# Nanobody variants against 4-carboxymuconolactone decarboxylase

The target is a bacterial 4-carboxymuconolactone decarboxylase.

Target sequence: MVTRKEFSPRDRSLITITALISTASFEQLQYHMSKAKENGLTKDEVVEAITQLAFYVGWPKAWSAFSAAQEVYKED

Starting nanobody, numbered sequentially along the chain: QVQLVESGGGLVQPGGSLRLSCAASGSDISLYAHGWYRQAPGKQRELVAHIFGAGITDYADSVKGRFTISRDNAKNTVYLQMNSLKPEDTAVYYCNEVRMRPGSYEPYPSGKADSWGQGTQVTVSS

Modelled complex:
């Protein structure tokens, strides 16, 4: 999956974490957000993405996603 | 340990302006929600403004159009620009940082912040 050429690894990671947040699959979220960071998804981009998602999936899911971001990006 | 230090208060005439600062240490403000609250003598502490997410803001009706909350992530500082000040704005102003737990169902927990500053006095008087 991550080696397919139509999307960059960064774009694929963004799609993956978006799906995990939307389905409330938070046990997997921190791992995949860490992979997204390795693939170039920045802290500012993650904050923007979660804020955008909050208007569609609701703030409870968004706050759970922010908690994962706080762990993944705490060193930035 | 998160610490919040407010500054920028003072004495100002009606119609004047002040900018309050809330310098944070021990946390990255871009990842948390923040608010400004005020407490006048003999009154309950009340919400003034919130900022959260990528810059979503909300204001008490009494300050809309006069006050602006903002953040400078590079300085790790939250601001409250207060324009067209009135004697009714006289209060101690506090900033807070809201700490959320994984799985929280509260959209933005008003008054339940984990960290508070010491406050800064704003006095609007002739």
């Amino acid at each position: 999956m991550v080696t397919r050429k139509e999307f960059s690894p960064r774009d694929r990671s963004l799609i993956t974490i978006t799906a995990l947040i939307s389905t409330a699959s938070f046990e997997q979220l921190q791992y995949h957000m860490s992979k997204a960071k390795e693939n170039g998804l920045t802290k500012d981009e993650v904050v923007e993405a979660i804020t955008q998602l909050a208007f569609y999936v609701g703030w409870p899911k968004a706050w759970s996603a922010f908690s994962a971001a706080q762990e993944v990006y705490k060193e930035d | 340990q998160v610490q919040l230090v407010e500054s920028g208060g003072g004495l100002v005439q009606p119609g004047g302006s002040l900018r309050l600062s809330c310098a944070a240490s021990g946390s990255d403000i871009s990842l948390y929600a923040h608010g400004w609250y005020r407490q006048a003598p003999g009154k309950q502490r009340e919400l003034v403004a919130h900022i959260f997410g990528a810059g979503i803001t909300d204001y008490a009706d009494s300050v809309k159009g006069r006050f602006t909350i903002s953040r400078d992530n590079a300085k790790n500082t939250v601001y409250l620009q207060m324009n067209s000040l009135k004697p009714e704005d006289t209060a101690v102003y506090y900033c807070n940082e809201v700490r959320m737990r994984p799985g929280s169902y509260e959209p933005y927990p008003s008054g339940k912040a984990d960290s508070w500053g010491q406050g800064t006095q704003v006095t609007v008087s002739s």

Every structure and binding outcome described here is a computational prediction, not a measurement.

## Gly53Ala

The Gly53Ala variant's affinity is estimated to be far below that of the starting design, which serves as the reference until a variant improves on it. Gly53, in CDR2, lies just within reach of the target's Val47, Thr51 and Phe66. With alanine, the complex cannot be modelled reliably. Even a methyl group may be too large here, or the loop may need a backbone shape that favors glycine.

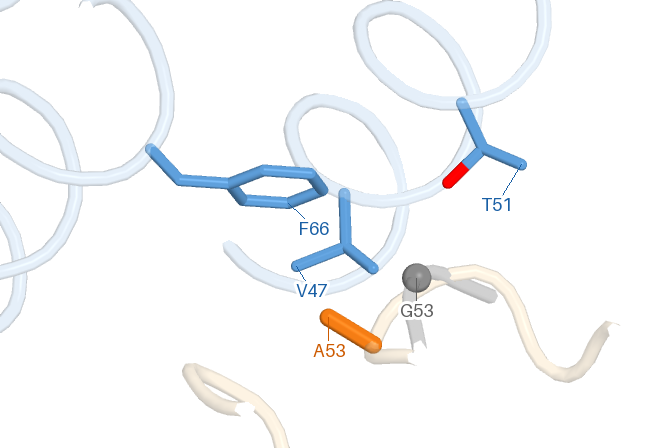
Gly53Ala laid onto the reference pose near Val47, Thr51 and Phe66, with the old side chain gray, the new one orange and target residues blue. In every panel, a dashed line is a polar contact in that particular model; the text follows the consensus of the predictions, so the two can differ.

## Asp28Tyr/Leu31Thr

The Asp28Tyr/Leu31Thr variant is predicted to bind much worse, and its placement is uncertain. In the reference's CDR1, Asp28 forms a salt bridge with the target's Lys43, while Leu31 rests against Lys43 and Gln70. Losing either the charge or the hydrophobic bulk could be responsible.

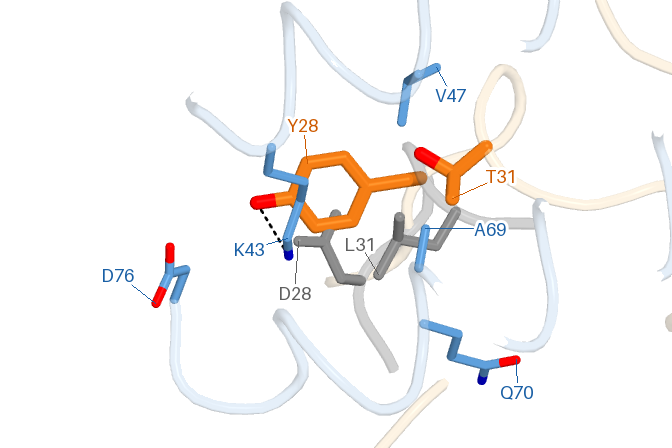
Asp28Tyr/Leu31Thr with target residues Lys43, Val47, Ala69, Gln70 and Asp76.

## Gly103Arg/Tyr108Arg

Gly103Arg/Tyr108Arg makes for a worse predicted binder, with no dependable pose. Both positions lie in CDR3, where the Gly103 backbone hydrogen-bonds to the target's Ser64 and Tyr108 has no consistent contact. Two long, charged side chains may disturb the loop.

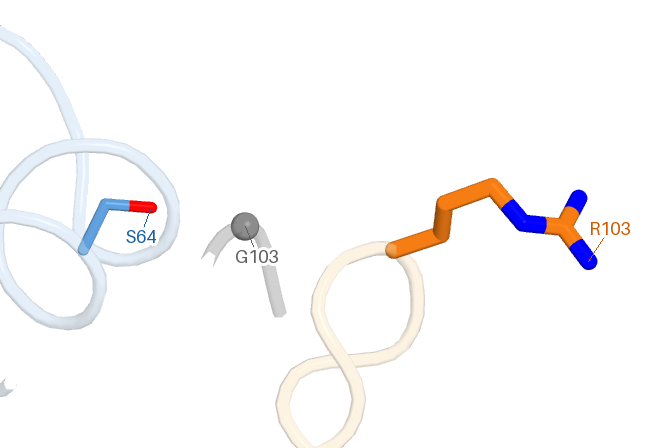
Gly103Arg laid onto the reference pose beside the target's Ser64.

## Pro109Leu

The Pro109Leu variant's estimated affinity is higher, and it becomes the reference. Neither residue at this CDR3 position makes steady contact with the target, but the binder's Tyr105 now reaches the target's Trp59 and Trp63 as well as Pro60. Removing proline's backbone constraint plausibly lets the loop settle against the tryptophans.

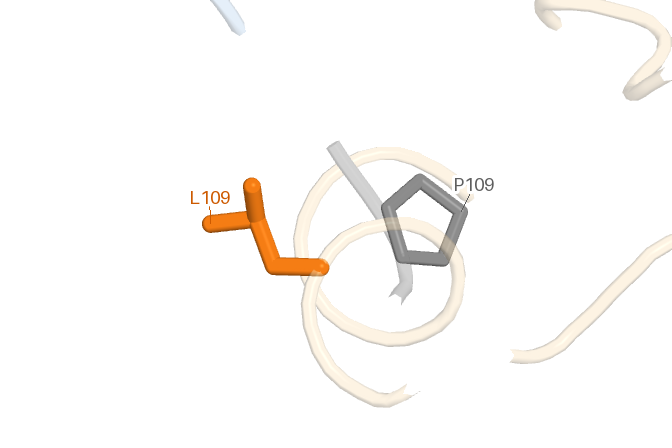
Pro109Leu, with no target residue close enough to be drawn.

## Leu31Asn/Tyr32Ser

The Leu31Asn/Tyr32Ser variant is expected to bind far worse, and no clear binding arrangement emerges. In the reference, Leu31 lies against the target's Lys43, Gln70 and Tyr73 and hydrogen-bonds to Gln70 through its backbone. Tyr32 also leans on Gln70. Smaller polar residues probably leave this patch poorly covered.

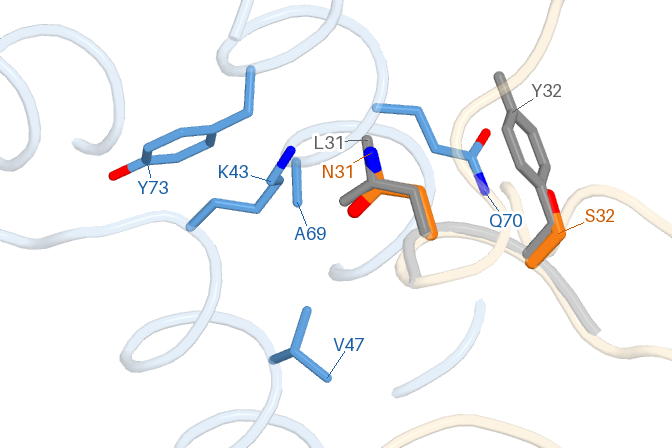
Leu31Asn/Tyr32Ser laid onto the reference pose near the target's Lys43, Val47, Ala69, Gln70 and Tyr73.

## Tyr32Phe/Ala54Thr/Tyr108Phe

Tyr32Phe/Ala54Thr/Tyr108Phe yields a much poorer predicted binder that cannot be placed reliably. In the reference, Tyr32 meets the target's Gln70, Tyr108 now meets Trp63, and the binder's Ala54 sits against Glu48 and Thr51. The replacements remove two hydroxyls and add a branched side chain to CDR2, but the contacts do not explain so large a loss.

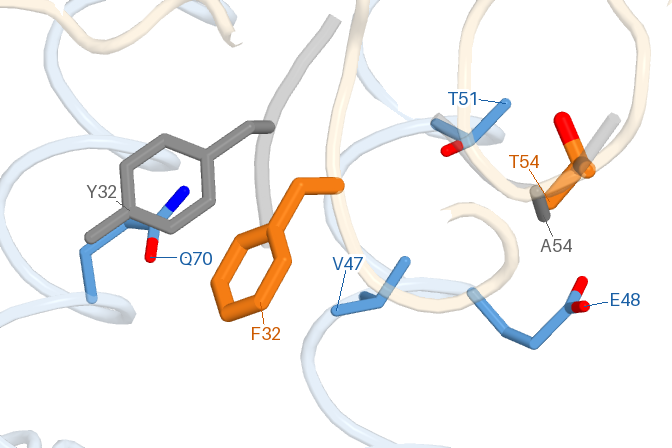
Tyr32Phe and Ala54Thr with target residues Val47, Glu48, Thr51 and Gln70.

## Arg101Ser/Ser104Pro

The Arg101Ser/Ser104Pro variant's affinity is estimated to be much lower, and its pose is unresolved. In CDR3, Arg101 only brushes the target's Trp63 and Ser67, whereas Ser104 hydrogen-bonds to Trp63. Proline has no hydroxyl or backbone NH and restricts the loop, making it a plausible but unproven cause.

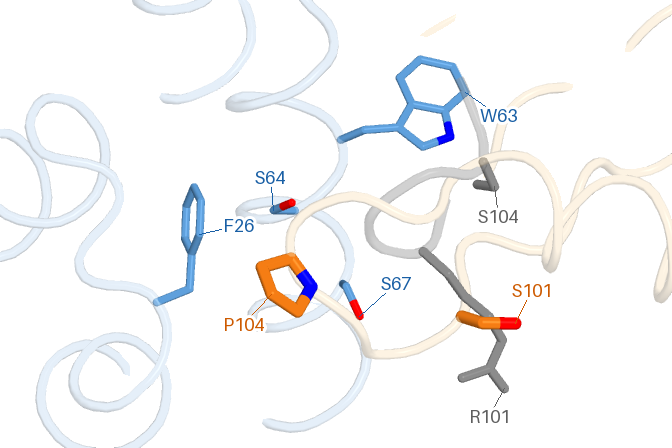
Arg101Ser/Ser104Pro laid onto the reference pose near the target's Phe26, Trp63, Ser64 and Ser67.

## Ala33Asn/Tyr108Leu

The Ala33Asn/Tyr108Leu variant binds far worse in the prediction, with no trustworthy pose. Both original residues face the target's Trp63, Ala33 lightly from CDR1 and Tyr108 more fully from CDR3. Asparagine may crowd the indole ring, or leucine may cover it less well.

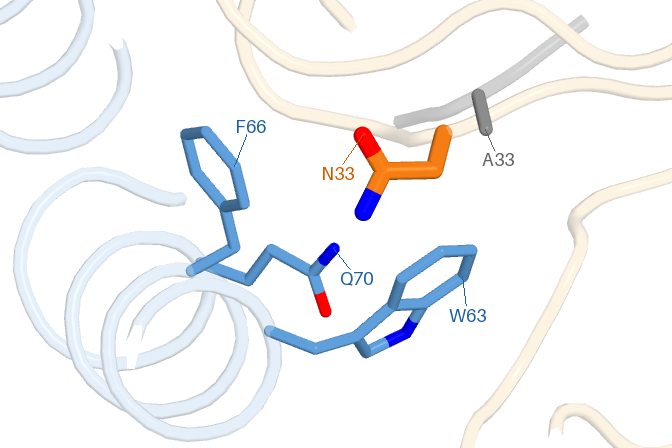
Ala33Asn with target residues Trp63, Phe66 and Gln70.

## Arg99Lys/Tyr105His

Arg99Lys/Tyr105His makes for a weaker modelled binder. In CDR3, Lys99 loses arginine's faint contact with the target's Gln70. His105 only grazes Trp63, where tyrosine covers Trp59, Pro60 and Trp63. The smaller, more polar ring seems a poor match for this hydrophobic patch, though lysine may contribute to the loss.

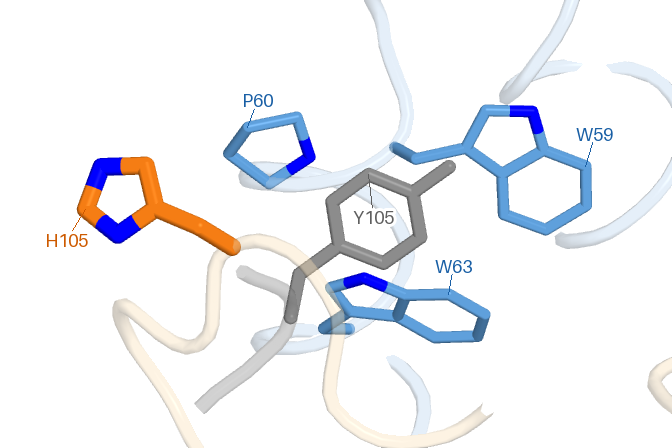
Tyr105His with target residues Trp59, Pro60 and Trp63.

## Asp28Phe/Gly53Tyr

The Asp28Phe/Gly53Tyr variant's estimated affinity falls far below the reference's, and its position on the target is uncertain. Phe28 cannot form the salt bridge to the target's Lys43, and Tyr53 brings a large ring to a site where even alanine is disfavored. Either could be enough.

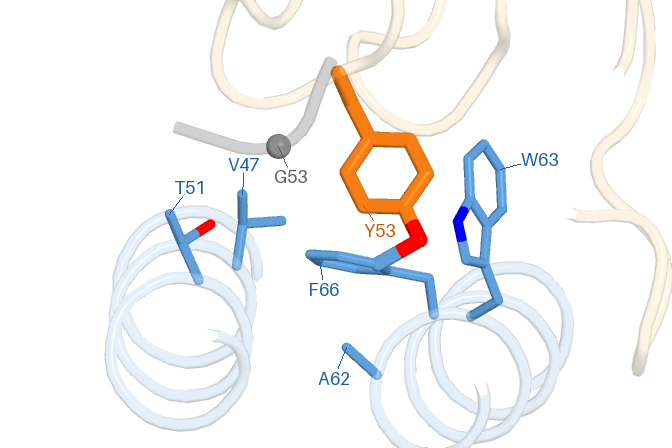
Gly53Tyr with target residues Val47, Thr51, Ala62, Trp63 and Phe66.

## Gly53Phe

The Gly53Phe variant is predicted to bind much worse, again without a reliable pose. Because Asp28 is intact, the loss belongs to position 53 alone. Small and large side chains both fare badly, suggesting that only glycine fits the close approach to the target's Val47, Thr51 and Phe66.

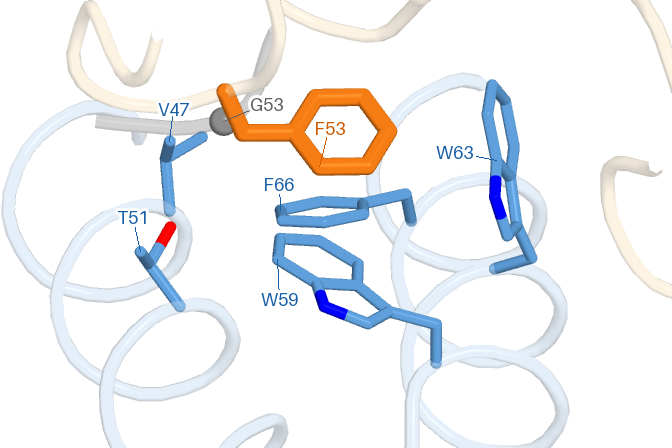
Gly53Phe with target residues Val47, Thr51, Trp59, Trp63 and Phe66.

## Tyr32Ile/Tyr105Met

Tyr32Ile/Tyr105Met gives a far weaker predicted binder with no settled placement. It removes the rings that meet the target's Gln70 on one side and Trp59, Pro60 and Trp63 on the other. Both new residues are hydrophobic, so the loss hints that aromatic shape matters at one or both positions.

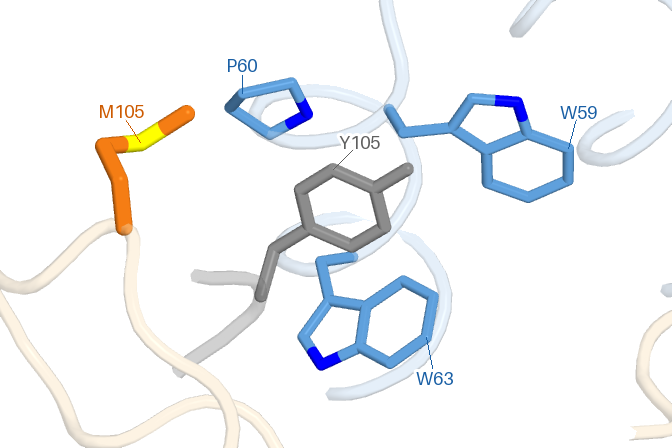
Tyr105Met laid onto the reference pose beside the target's Trp59, Pro60 and Trp63.

## Ser30Lys/Gly55Ser

The Ser30Lys/Gly55Ser variant's affinity is estimated to be much higher, and it becomes the reference. In CDR1, Ser30 only skims the target's Lys43 and Val47, whereas Lys30 lies along both and forms a salt bridge with Asp44. In CDR2, Ser55 adds a light touch on the target's Thr51.

Nearby, the binder's Phe52 gains contacts with the target's Ala62 and Phe66, and Ile56 reaches the target's Ala54, while the binder's own Ala54 loses contact with Glu48. Lysine's long chain and complementary charge offer the most direct explanation, but neither replacement is tested alone.

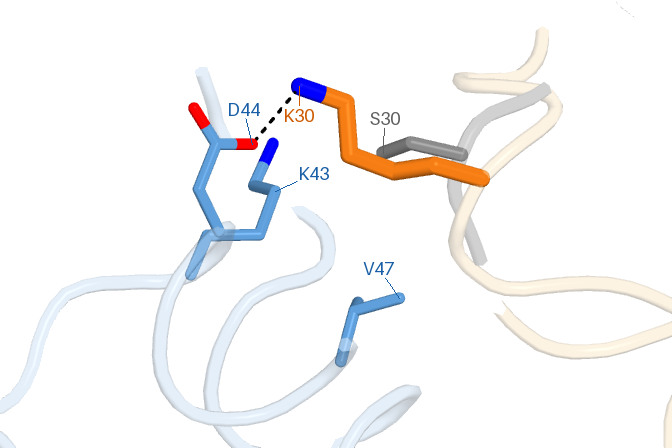
Ser30Lys with target residues Lys43, Asp44 and Val47.

## Lys30Ser/Ala54Thr/Met100Pro

The Lys30Ser/Ala54Thr/Met100Pro variant is expected to bind far worse, and its pose is unreliable. Reverting Lys30 gives up the salt bridge to the target's Asp44. Proline displaces a CDR3 methionine that rests on Trp63 and Phe66, and threonine adds bulk beside Thr51. The result fits a role for Lys30 without isolating it.

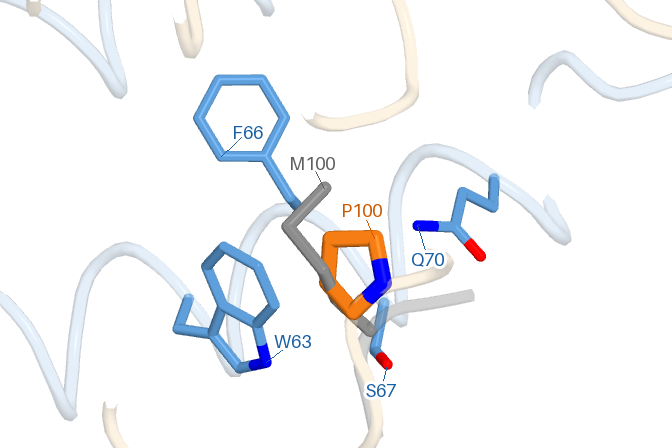
Met100Pro with target residues Trp63, Phe66, Ser67 and Gln70.

## Asp28Gly/Phe52Tyr/Tyr105Thr

Asp28Gly/Phe52Tyr/Tyr105Thr makes for a much worse predicted binder with no well-defined pose. It removes the charge paired with the target's Lys43 and the ring covering Trp59, Pro60 and Trp63. It also adds a hydroxyl to Phe52, which sits in CDR2 among the target's largely nonpolar Trp59, Ala62, Trp63 and Phe66. Any of these could be costly.

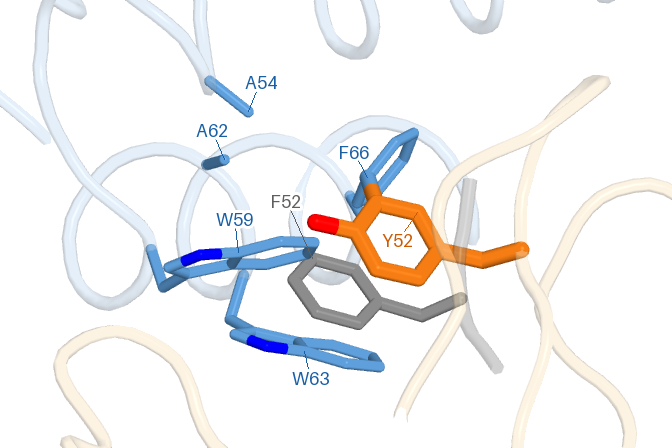
Phe52Tyr with target residues Ala54, Trp59, Ala62, Trp63 and Phe66.

## Tyr32Leu/Ala33Ser

The Tyr32Leu/Ala33Ser variant's estimated affinity is lower than the reference's. Leu32 keeps the contact with the target's Gln70 and Ser33 the one with Trp63, but the binder's Leu31 loses touch with Ala69. A small shift in CDR1 may loosen the fit, although the contacts say little about which replacement matters.

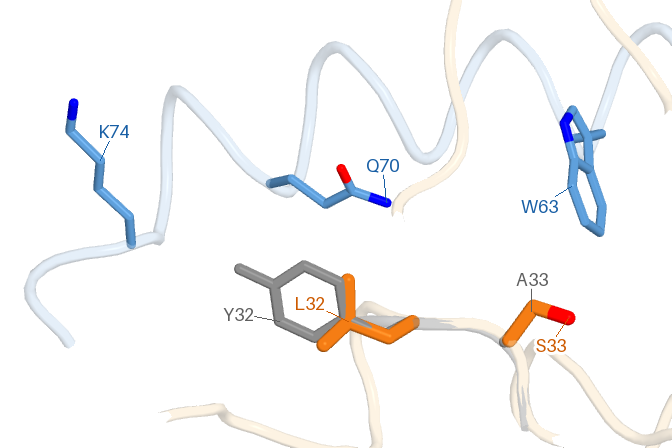
Tyr32Leu/Ala33Ser with target residues Trp63, Gln70 and Lys74.

## Ala54Thr/Ile56Leu/Met100Pro

The Ala54Thr/Ile56Leu/Met100Pro variant is predicted to bind worse. Thr54 keeps the backbone hydrogen bond to the target's Thr51 and adds packing and a hydrogen bond with Glu48. Leu56, like isoleucine, meets the target's Thr51, Ala54, Phe55 and Trp59. Pro100 still touches Trp63 and Phe66, but the binder's Phe52 loses contact with Ala62. Proline may strain CDR3 or fill the space less well than methionine.

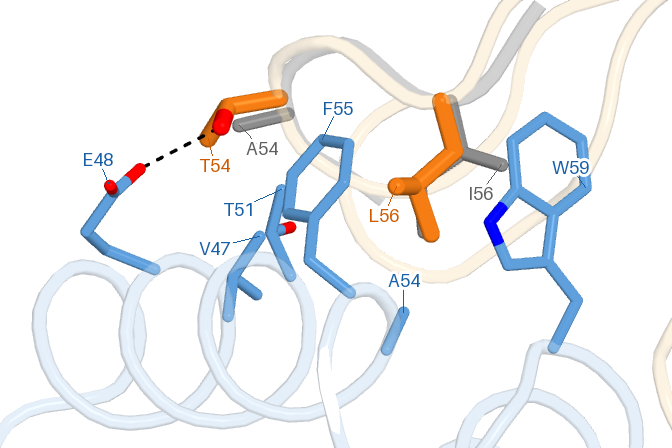
Ala54Thr and Ile56Leu with target residues Val47, Glu48, Thr51, Ala54, Phe55 and Trp59.

## Ala54Thr/Ile56Leu/Val98Asn

Ala54Thr/Ile56Leu/Val98Asn makes for a better predicted binder and is carried forward. Thr54 lies against the target's Val47 and Glu48 and hydrogen-bonds to Glu48 and Thr51, retaining its backbone bond. Leu56 preserves isoleucine's contacts, and Asn98 in CDR3 meets Trp63 as valine does. The binder's Arg99 gains a backbone hydrogen bond to Gln70.

The previous variant shares both CDR2 replacements, so the difference comes from keeping Met100, adding Asn98, or both. Threonine's hydroxyl appears to suit its polar neighbors, but the earlier losses with Thr54 show that any benefit depends on the rest of the sequence.

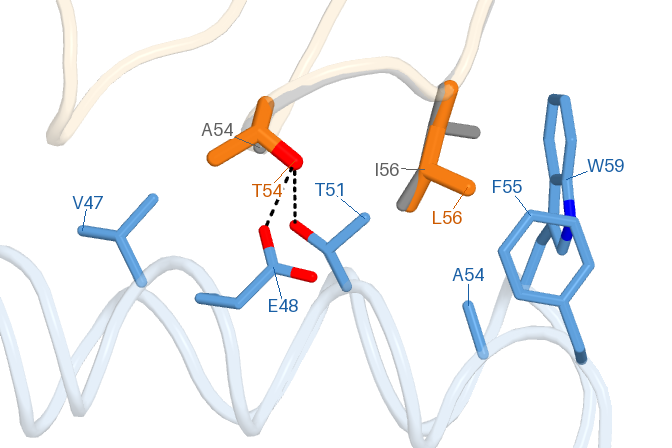
Ala54Thr and Ile56Leu in the Val98Asn variant, with target residues Val47, Glu48, Thr51, Ala54, Phe55 and Trp59.

## The resulting design

The best design overall carries Ser30Lys/Ala54Thr/Gly55Ser/Ile56Leu/Val98Asn/Pro109Leu. It is predicted to bind far better than the starting nanobody, with a confidently modelled interface.

Final sequence: QVQLVESGGGLVQPGGSLRLSCAASGSDIKLYAHGWYRQAPGKQRELVAHIFGTSLTDYADSVKGRFTISRDNAKNTVYLQMNSLKPEDTAVYYCNENRMRPGSYEPYLSGKADSWGQGTQVTVSS

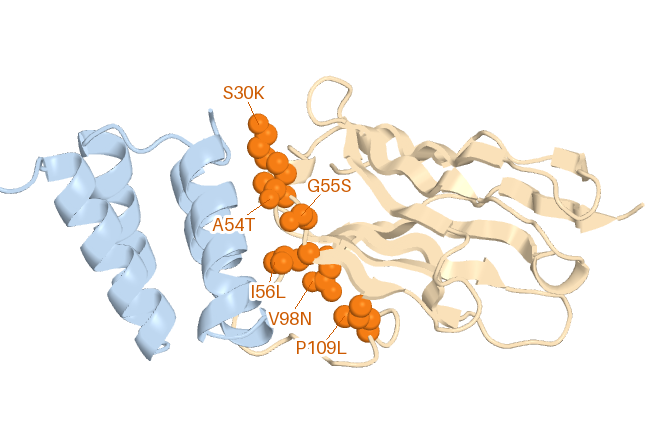
The whole final complex, with the target pale blue, the binder pale orange and side chains that differ from the start as orange spheres.

## What the target wants from a binder

The predictions favor thorough coverage of the target's helical patch of Trp59, Pro60, Trp63 and Phe66. The binder supplies aromatic rings at Phe52 and Tyr105 and a flexible hydrophobic chain at Met100, with leucine or isoleucine at position 56 extending the coverage to the target's Phe55. Ala33, His50 and Asn98 also surround Trp63. In CDR3, Gly103 and Ser104 hydrogen-bond to the target's Ser64 and Trp63, and leucine is preferred to proline at position 109, apparently for loop shape.

Around this patch, the models favor matched charges: binder Asp28 with target Lys43, Lys30 with Asp44, and Arg99 with Glu71. Bulky Leu31 and Tyr32 cover the target's Gln70 region, while a small hydroxyl-bearing residue at binder position 54 can engage Glu48 and Thr51.

The clearest thing to avoid is a side chain at binder position 53. Variants that remove the Asp28 charge, replace Leu31, Tyr32 or Tyr105, or put proline at position 100 or 104 are also predicted to bind worse. Those warnings are less certain, because each rests on replacements made in combination.